Recognition of a ribonuclease P protein by a nanobody

The surface covered by this nanobody lay on the protein component of ribonuclease P from Alphaproteobacteria. It comprised a strand with backbone groups free for hydrogen bonding, an adjoining hydrophobic patch of sheet, and a rim of helices and loops rich in lysine and arginine.

Target sequence: MRRRADFLALRQAQGCSTKSFLAVKRPRNDDDSTIRFGFTVTKKIGKAVRRNRIRRRLREAARAVGPGHGEPGCDYVLIARAAAADRGWSALLDDLRRALLSLARNPK

Starting nanobody: QVQLQESGGGLVQPGGSLRLSCAASGFDIDWALTSWVRQAPGEGREWVSSIVPLVDLTFYAKSVKGRFTIARDNVKNTLYLLMDSLKSDDTAVYYCAKDADVSKGEGPSWGQGTQVTVSS

Predicted starting complex, target first:
Amino acid sequence: MRRRADFLALRQAQGCSTKSFLAVKRPRNDDDSTIRFGFTVTKKIGKAVRRNRIRRRLREAARAVGPGHGEPGCDYVLIARAAAADRGWSALLDDLRRALLSLARNPK
Amino acid sequence: QVQLQESGGGLVQPGGSLRLSCAASGFDIDWALTSWVRQAPGEGREWVSSIVPLVDLTFYAKSVKGRFTIARDNVKNTLYLLMDSLKSDDTAVYYCAKDADVSKGEGPSWGQGTQVTVSS
């Protein structure tokens, strides 16, 4: 039972999953149109080198995709999954594009 | 296969309390955004609360903030909604939901719901 109305109800819950991360949207409700990203990589993911790799990859993906796909005035938190370290680069970018589209109030 | 099964609904007087449970299988509740959504008679679905794993983030609809608490038990793979100070406006079928997974092209997953009735 996967209808558009079901998607819209969970968009009010402000999150969606990908293979690489869980994305959570937080509108700021201010006059600042800036799009901001935060990254959470827990110690459960692995050792410091692996966590730093994931953090770098997510940061670079957000820099590449955020301006064109992020919603102005919103903060996004990307909560990493282990797959983020080794996900193909174009797939990681696609994960983020699709997540941002899914979280948008009026996607096109 | 993702499955969600709600329980704990019932009839309660205004001001009363209930605890709803949602047993999850086919995914790890630690790795998904999970939510409670309700539907009153003749109305659309209304988001109630969500919990984000691994971080201490919970979200509540304005109409329930301060009265409802979302929680999870990772050992039982179970989501909870503790409802206090219930009002007649809280009467609805309550659904537990798992977020969409856009990498797999999967929409949200829903339970069958549990009825909560607040009546004097």

Residues were numbered sequentially along each chain, without an antibody scheme. The binder's CDR3 loop ran along the target strand around S17, CDR2 covered target L22 and V24, and CDR1 and the framework added further contacts. All structures and binding outcomes here were computed predictions, and none was measured. Each variant was made from the best design so far, called the reference, and compared with it; substitutions were carried forward only where stated.

1. P108->L replaced a CDR3 proline that rested on target F7 and L10. Predicted binding was, tentatively, unchanged. The leucine found no steady partner, and the binder shifted, trading some contacts for others. The proline's packing therefore seemed dispensable.

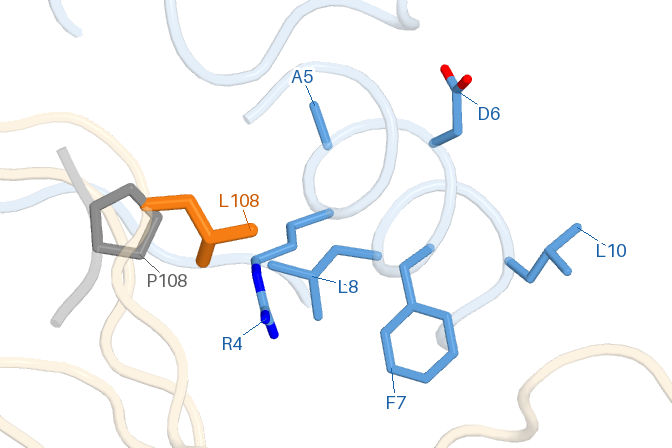
P108->L near target F7 and L10, with the old side chain gray, the new one orange and target residues blue. Here and below, any dashes link polar atoms that lie close in one sampled model; the text goes by what most predictions agree on, which may be fewer bonds.

2. A100->G + S103->D altered CDR3, where A100 paired its backbone with target S17, and S103 lay against target T18 and K19, hydrogen bonding to the K19 backbone and D95. Predicted affinity fell relative to the reference. In a shifted pose, G100 kept the pairing, while D103 only touched K19. Repulsion from target D95 was a plausible cause, though the substitutions were not separated here.

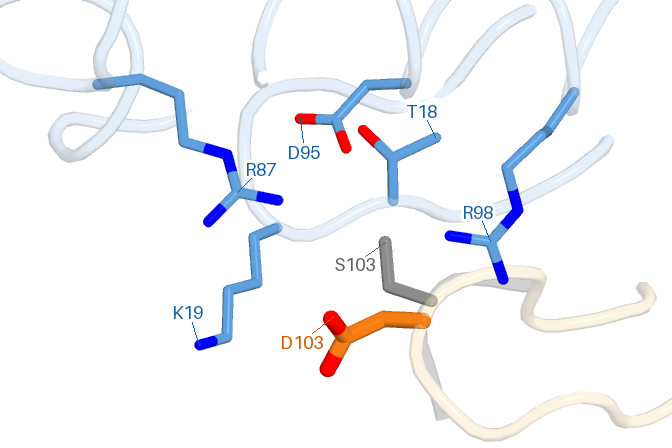
S103->D beside target T18, K19, D95 and R98.

3. L33->D + A97->D changed a CDR1 leucine lying on target G15 and a CDR3 alanine lying on target L10. The interface was predicted to become much weaker. The binder could not be placed reliably, leaving no contacts to interpret. Burying charge at either nonpolar site may have been costly.

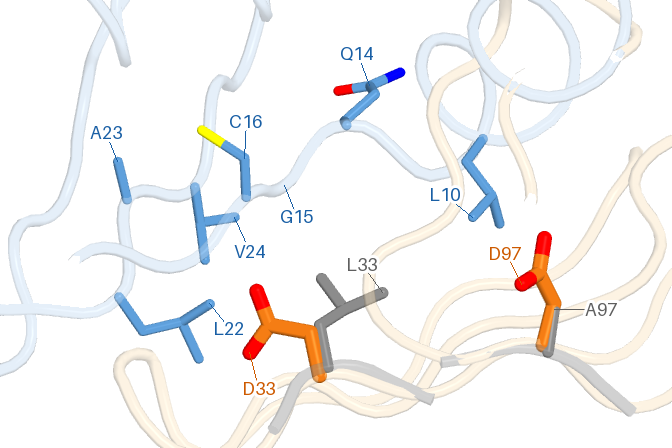
L33->D + A97->D laid onto the reference pose, near target L10, G15, L22 and V24.

4. A100->G + V102->N changed CDR3 residues whose backbones paired with target S17; V102 also leaned on target T18 and R98. The modelled binder appeared to bind far less tightly, and its position was uncertain. A more flexible loop, the loss of a nonpolar side chain, or both could have been responsible.

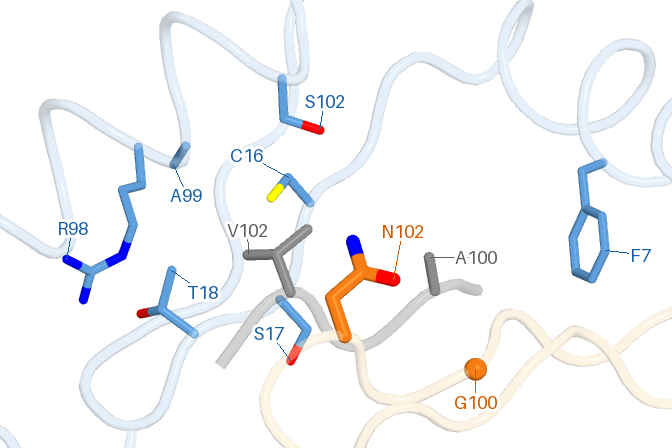
A100->G + V102->N near target C16, S17, T18 and R98.

5. V102->G removed the same valine side chain from target T18 and R98. Predicted binding was, tentatively, reduced. Glycine still paired with target S17 but lost the packing and a backbone hydrogen bond to R98, and the pose moved. The valine probably supplied both nonpolar surface and a preference for extended backbone.

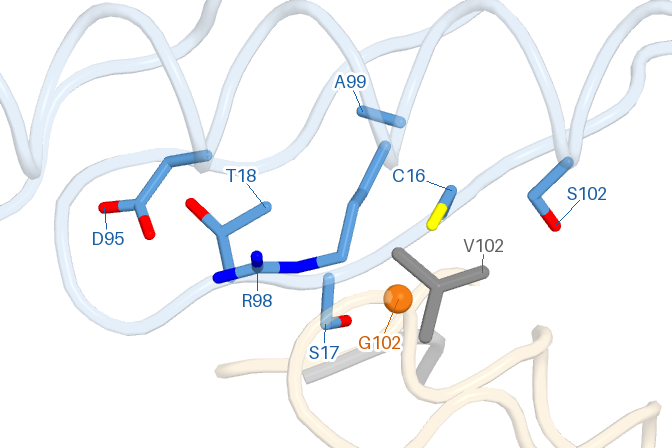
V102->G beside target S17, T18 and R98.

6. A100->T enlarged the CDR3 alanine that paired with target S17. Computed affinity stayed about level with the reference. Threonine made the same backbone contact and added nothing, suggesting that this position worked mainly through its main chain.

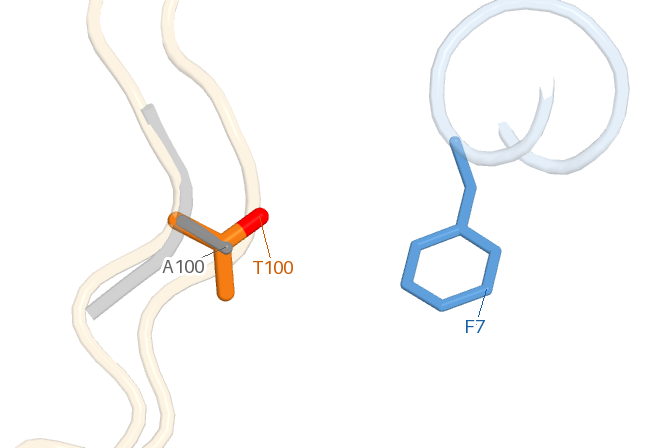
A100->T near target F7.

7. W31->F placed a smaller aromatic ring in CDR1, where tryptophan lay against target R81. The predicted interface became neither clearly stronger nor weaker. Phenylalanine settled on target K44 and I45, with its backbone hydrogen bonded to R81. Either ring could apparently find useful surface among these long side chains.

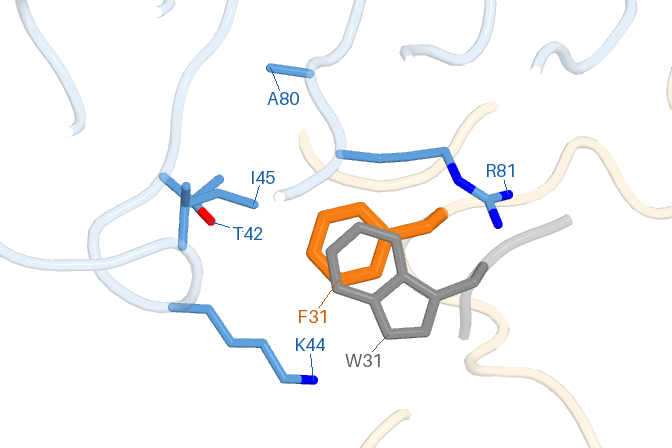
W31->F among target K44, I45 and R81.

8. D101->E lengthened a CDR3 side chain that touched target S17. The modelled binder appeared to bind more tightly, and this variant became the reference. Glutamate contacted target S17 and T18 and hydrogen bonded to the K19 backbone, while binder K104 also met K19. As the charge was unchanged, the extra reach probably mattered.

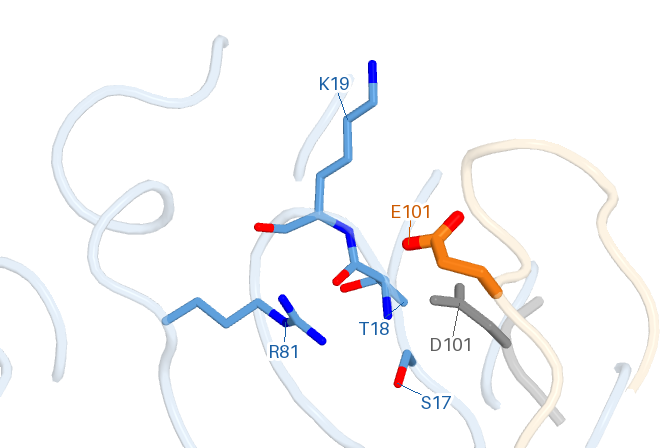
D101->E beside target S17, T18, K19 and R81.

9. D99->N neutralized a CDR3 aspartate that touched target C16 and hydrogen bonded to the side chain and backbone of S17. Predicted binding was greatly reduced. Asparagine bonded instead to the target G15 backbone, the binder moved, and its W31 left target R81. In this setting, losing the hold on S17 was the likely cost.

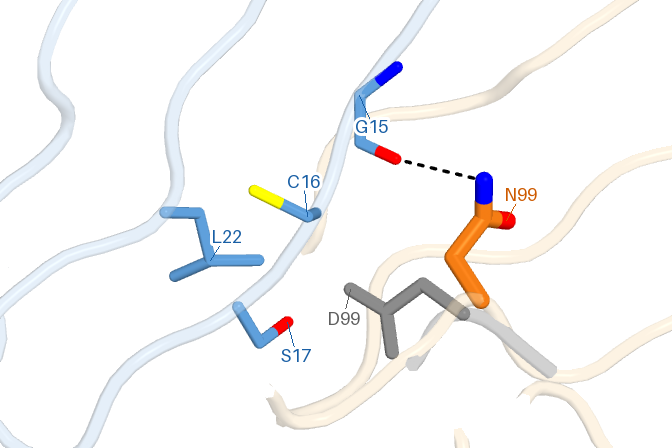
D99->N beside target G15, C16 and S17.

10. S103->D, now alone, replaced the serine bonded to target D95 and the K19 backbone. Expected affinity fell relative to the reference. Aspartate stayed against target T18 and K19 and gained a backbone hydrogen bond to R98, but the serine's bonds disappeared. A carboxylate cannot donate hydrogen bonds as a hydroxyl does, and D95 probably repelled it.

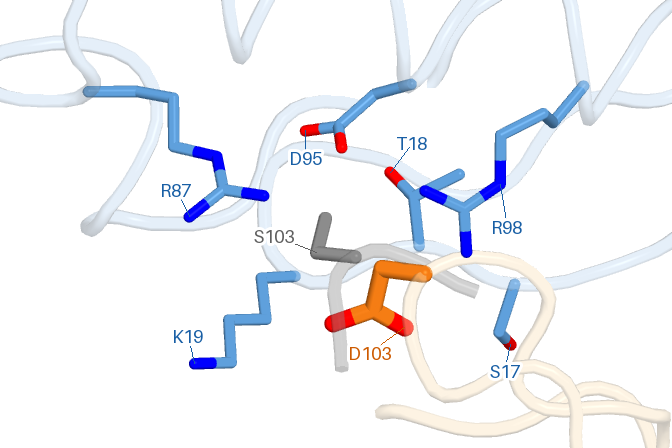
S103->D among target T18, K19, D95 and R98.

11. T34->I changed a CDR1 residue with no lasting target contact. The interface was predicted to become stronger, and the substitution joined E101 in the reference. Isoleucine made no steady contact either, but the packing rearranged: binder V52 moved from target V24 to L22, and binder L54 regained target T42. The effect was presumably indirect, and the contacts did not clearly explain it.

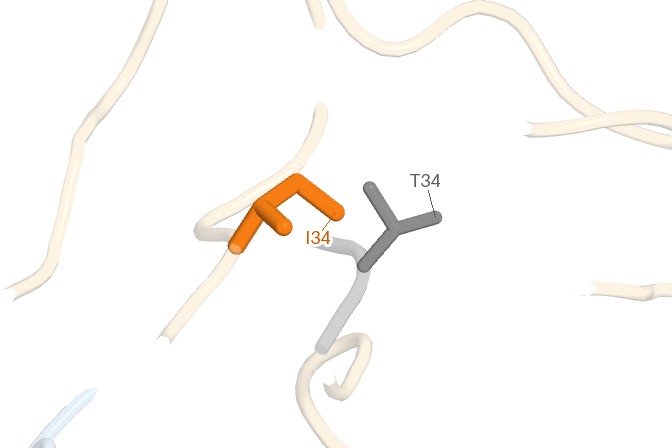
T34->I, with no target residue near enough to be drawn.

12. W31->E + S103->G replaced the CDR1 tryptophan, by then resting on target K44, I45 and R81, and the CDR3 serine bonded to target K19 and D95. The modelled binder appeared to bind far less tightly. E31 made only a backbone hydrogen bond to R81, forming no salt bridge despite its basic neighbors, and G103 disengaged. Either loss could have contributed.

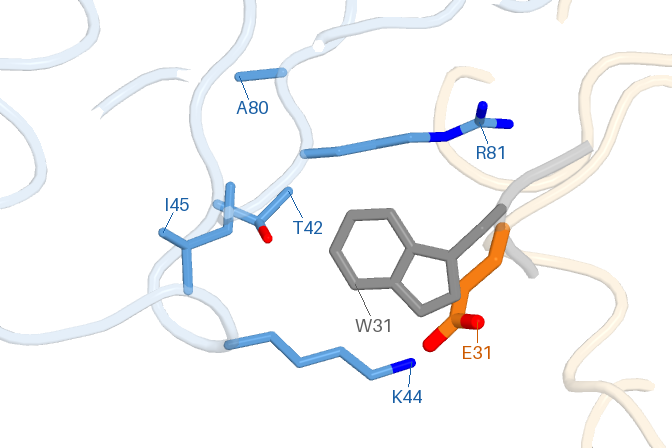
W31->E among target K44, I45 and R81.

13. K98->E reversed the charge of a CDR3 residue that only grazed target L10. Predicted affinity fell far below that of the reference. Glutamate had no steady target partner; binder A97 left target L10, while other contacts were exchanged. These changes did not account for so large a drop, and the lysine may have supported the loop's shape.

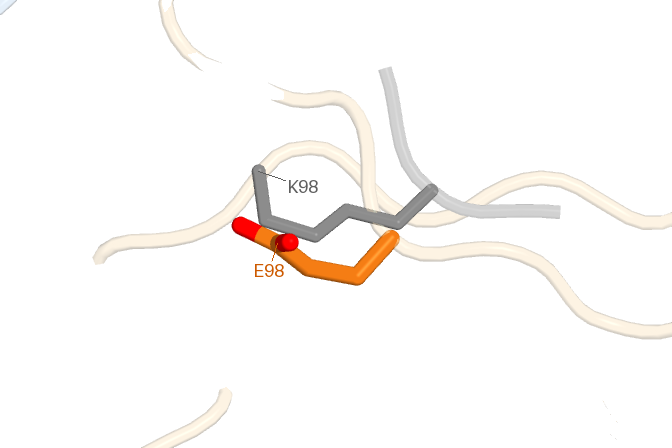
K98->E, with no target residue within drawing distance.

14. L54->D replaced a CDR2 leucine lying on target T42 and K44. The computed interface became weaker. Aspartate formed a salt bridge with K44 but gave up the leucine's packing. The ion pair probably could not repay that loss and the cost of removing water from the charges.

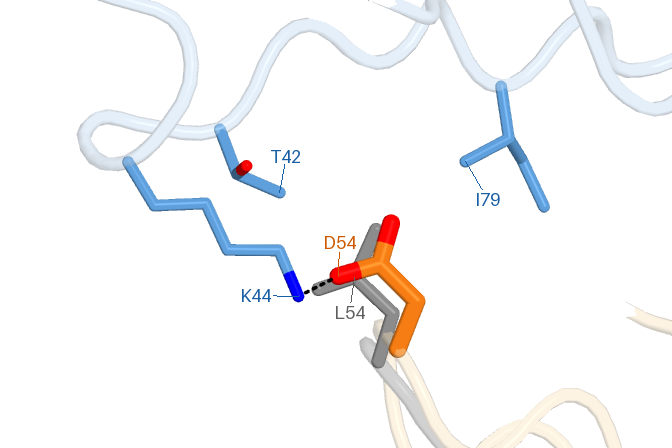
L54->D near target T42, K44 and I79.

15. W31->I exchanged the CDR1 ring on target K44, I45 and R81 for a branched aliphatic group. Predicted binding was, tentatively, reduced. Only a backbone hydrogen bond to R81 was present at this position. Since phenylalanine had been tolerated earlier, the site seemed to need a broad ring more than hydrophobicity alone.

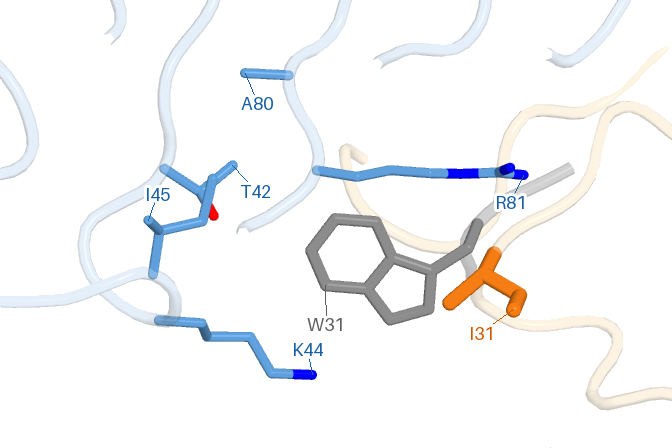
W31->I among target K44, I45 and R81.

16. F59->V shortened a CDR2 side chain that covered target V24 and R26. The modelled binder appeared to bind less tightly. Valine held no steady contact, and binder E101 also lost a salt bridge to target R81. The smaller residue was probably unable to reach the sheet.

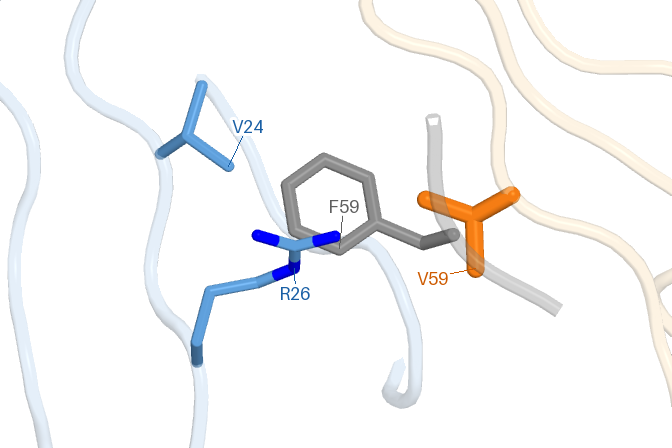
F59->V near target V24 and R26.

17. D99->T replaced the CDR3 aspartate that touched target C16 and bonded to S17. Computed binding was, tentatively, reduced. Threonine lay on target G15 and C16 and bonded to the G15 backbone, while binder E101 lost its contacts with target T18 and K19. As in variant 9, giving up S17 for G15 seemed a poor exchange.

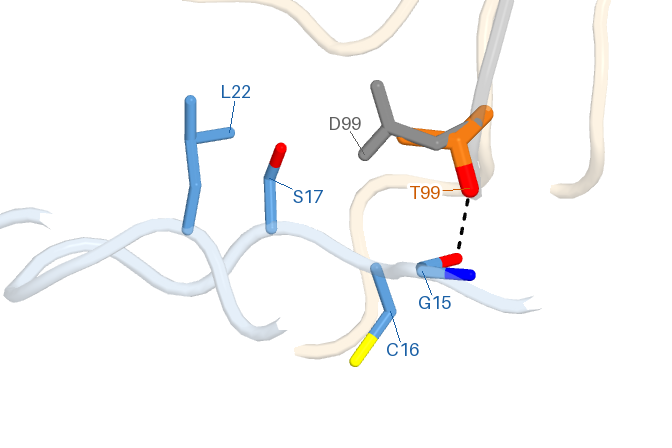
D99->T beside target G15, C16 and S17.

18. L33->V + V102->I shortened the CDR1 residue on target A13, L22 and V24 and enlarged the CDR3 residue on target C16, S17 and R98. Predicted affinity fell relative to the reference. Both new residues remained well engaged, but the binder shifted, losing salt bridges from its D30 to target K44 and its R45 to target D6. That displacement may have outweighed local gains, though neither substitution could be singled out.

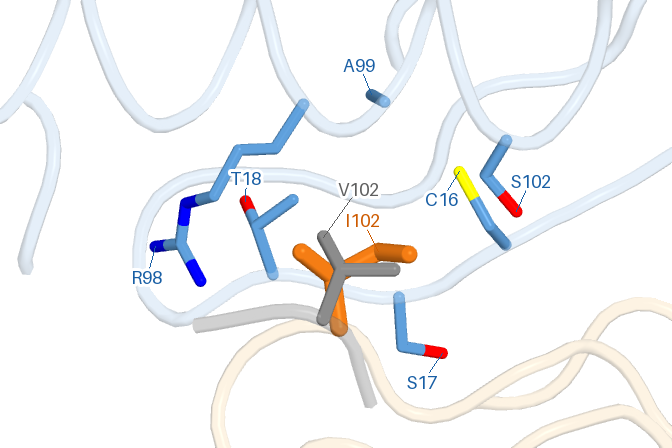
V102->I beside target C16, S17, T18 and R98.

19. D99->N + S103->Q put amides in place of the CDR3 aspartate bonded to target S17 and the serine bonded to target K19 and D95. The interface was predicted to become stronger, and the variant became the reference. This time N99 kept a hydrogen bond to S17 while touching target G15, and Q103 reproduced the serine's contacts. Retaining S17 may explain the contrast with variant 9, but I34 had also arrived since then and Q103 was never tried alone, so no single substitution could be credited.

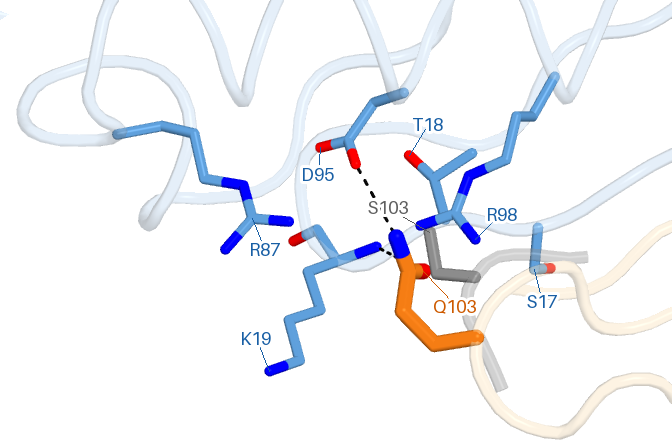
S103->Q among target T18, K19, D95 and R98.

The best design overall was variant 19, which carried T34->I + D99->N + D101->E + S103->Q. It was predicted to bind far better than the starting nanobody, with a confidently modelled interface.

Final nanobody: QVQLQESGGGLVQPGGSLRLSCAASGFDIDWALISWVRQAPGEGREWVSSIVPLVDLTFYAKSVKGRFTIARDNVKNTLYLLMDSLKSDDTAVYYCAKNAEVQKGEGPSWGQGTQVTVSS

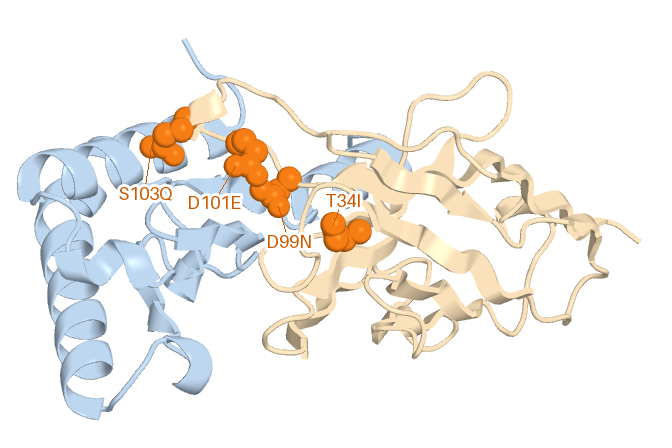
The whole final complex, with the target pale blue, the binder pale orange and the side chains that differ from the start as orange spheres.

The predictions favored a binder whose CDR3 followed the target strand from G15 to K19, pairing with it through the backbones of binder positions 100 and 102. Position 99 did best with a side chain hydrogen bonded to target S17: aspartate, or asparagine in the final combination. Glutamate was preferred at 101, valine served at 102 against target R98, and 103 suited a neutral donor, serine or glutamine, facing target D95. Outside that loop, the models favored an aromatic ring at binder position 31 near target R81, leucine at 54 on target T42 and K44, and phenylalanine at 59 over target V24 and R26. Isoleucine at 34 and lysine at 98 of the binder were preferred despite little direct contact, whereas 100 tolerated threonine and 108 leucine.

The predictions disfavored trimming the packing side chains at binder positions 31, 59 and 102 to small or nonaromatic alternatives, and letting position 99 lose target S17. They also argued against adding acids simply because the target was basic: every variant that introduced a new negative charge, alone or with another substitution, was predicted to bind less well, even when that charge formed a salt bridge.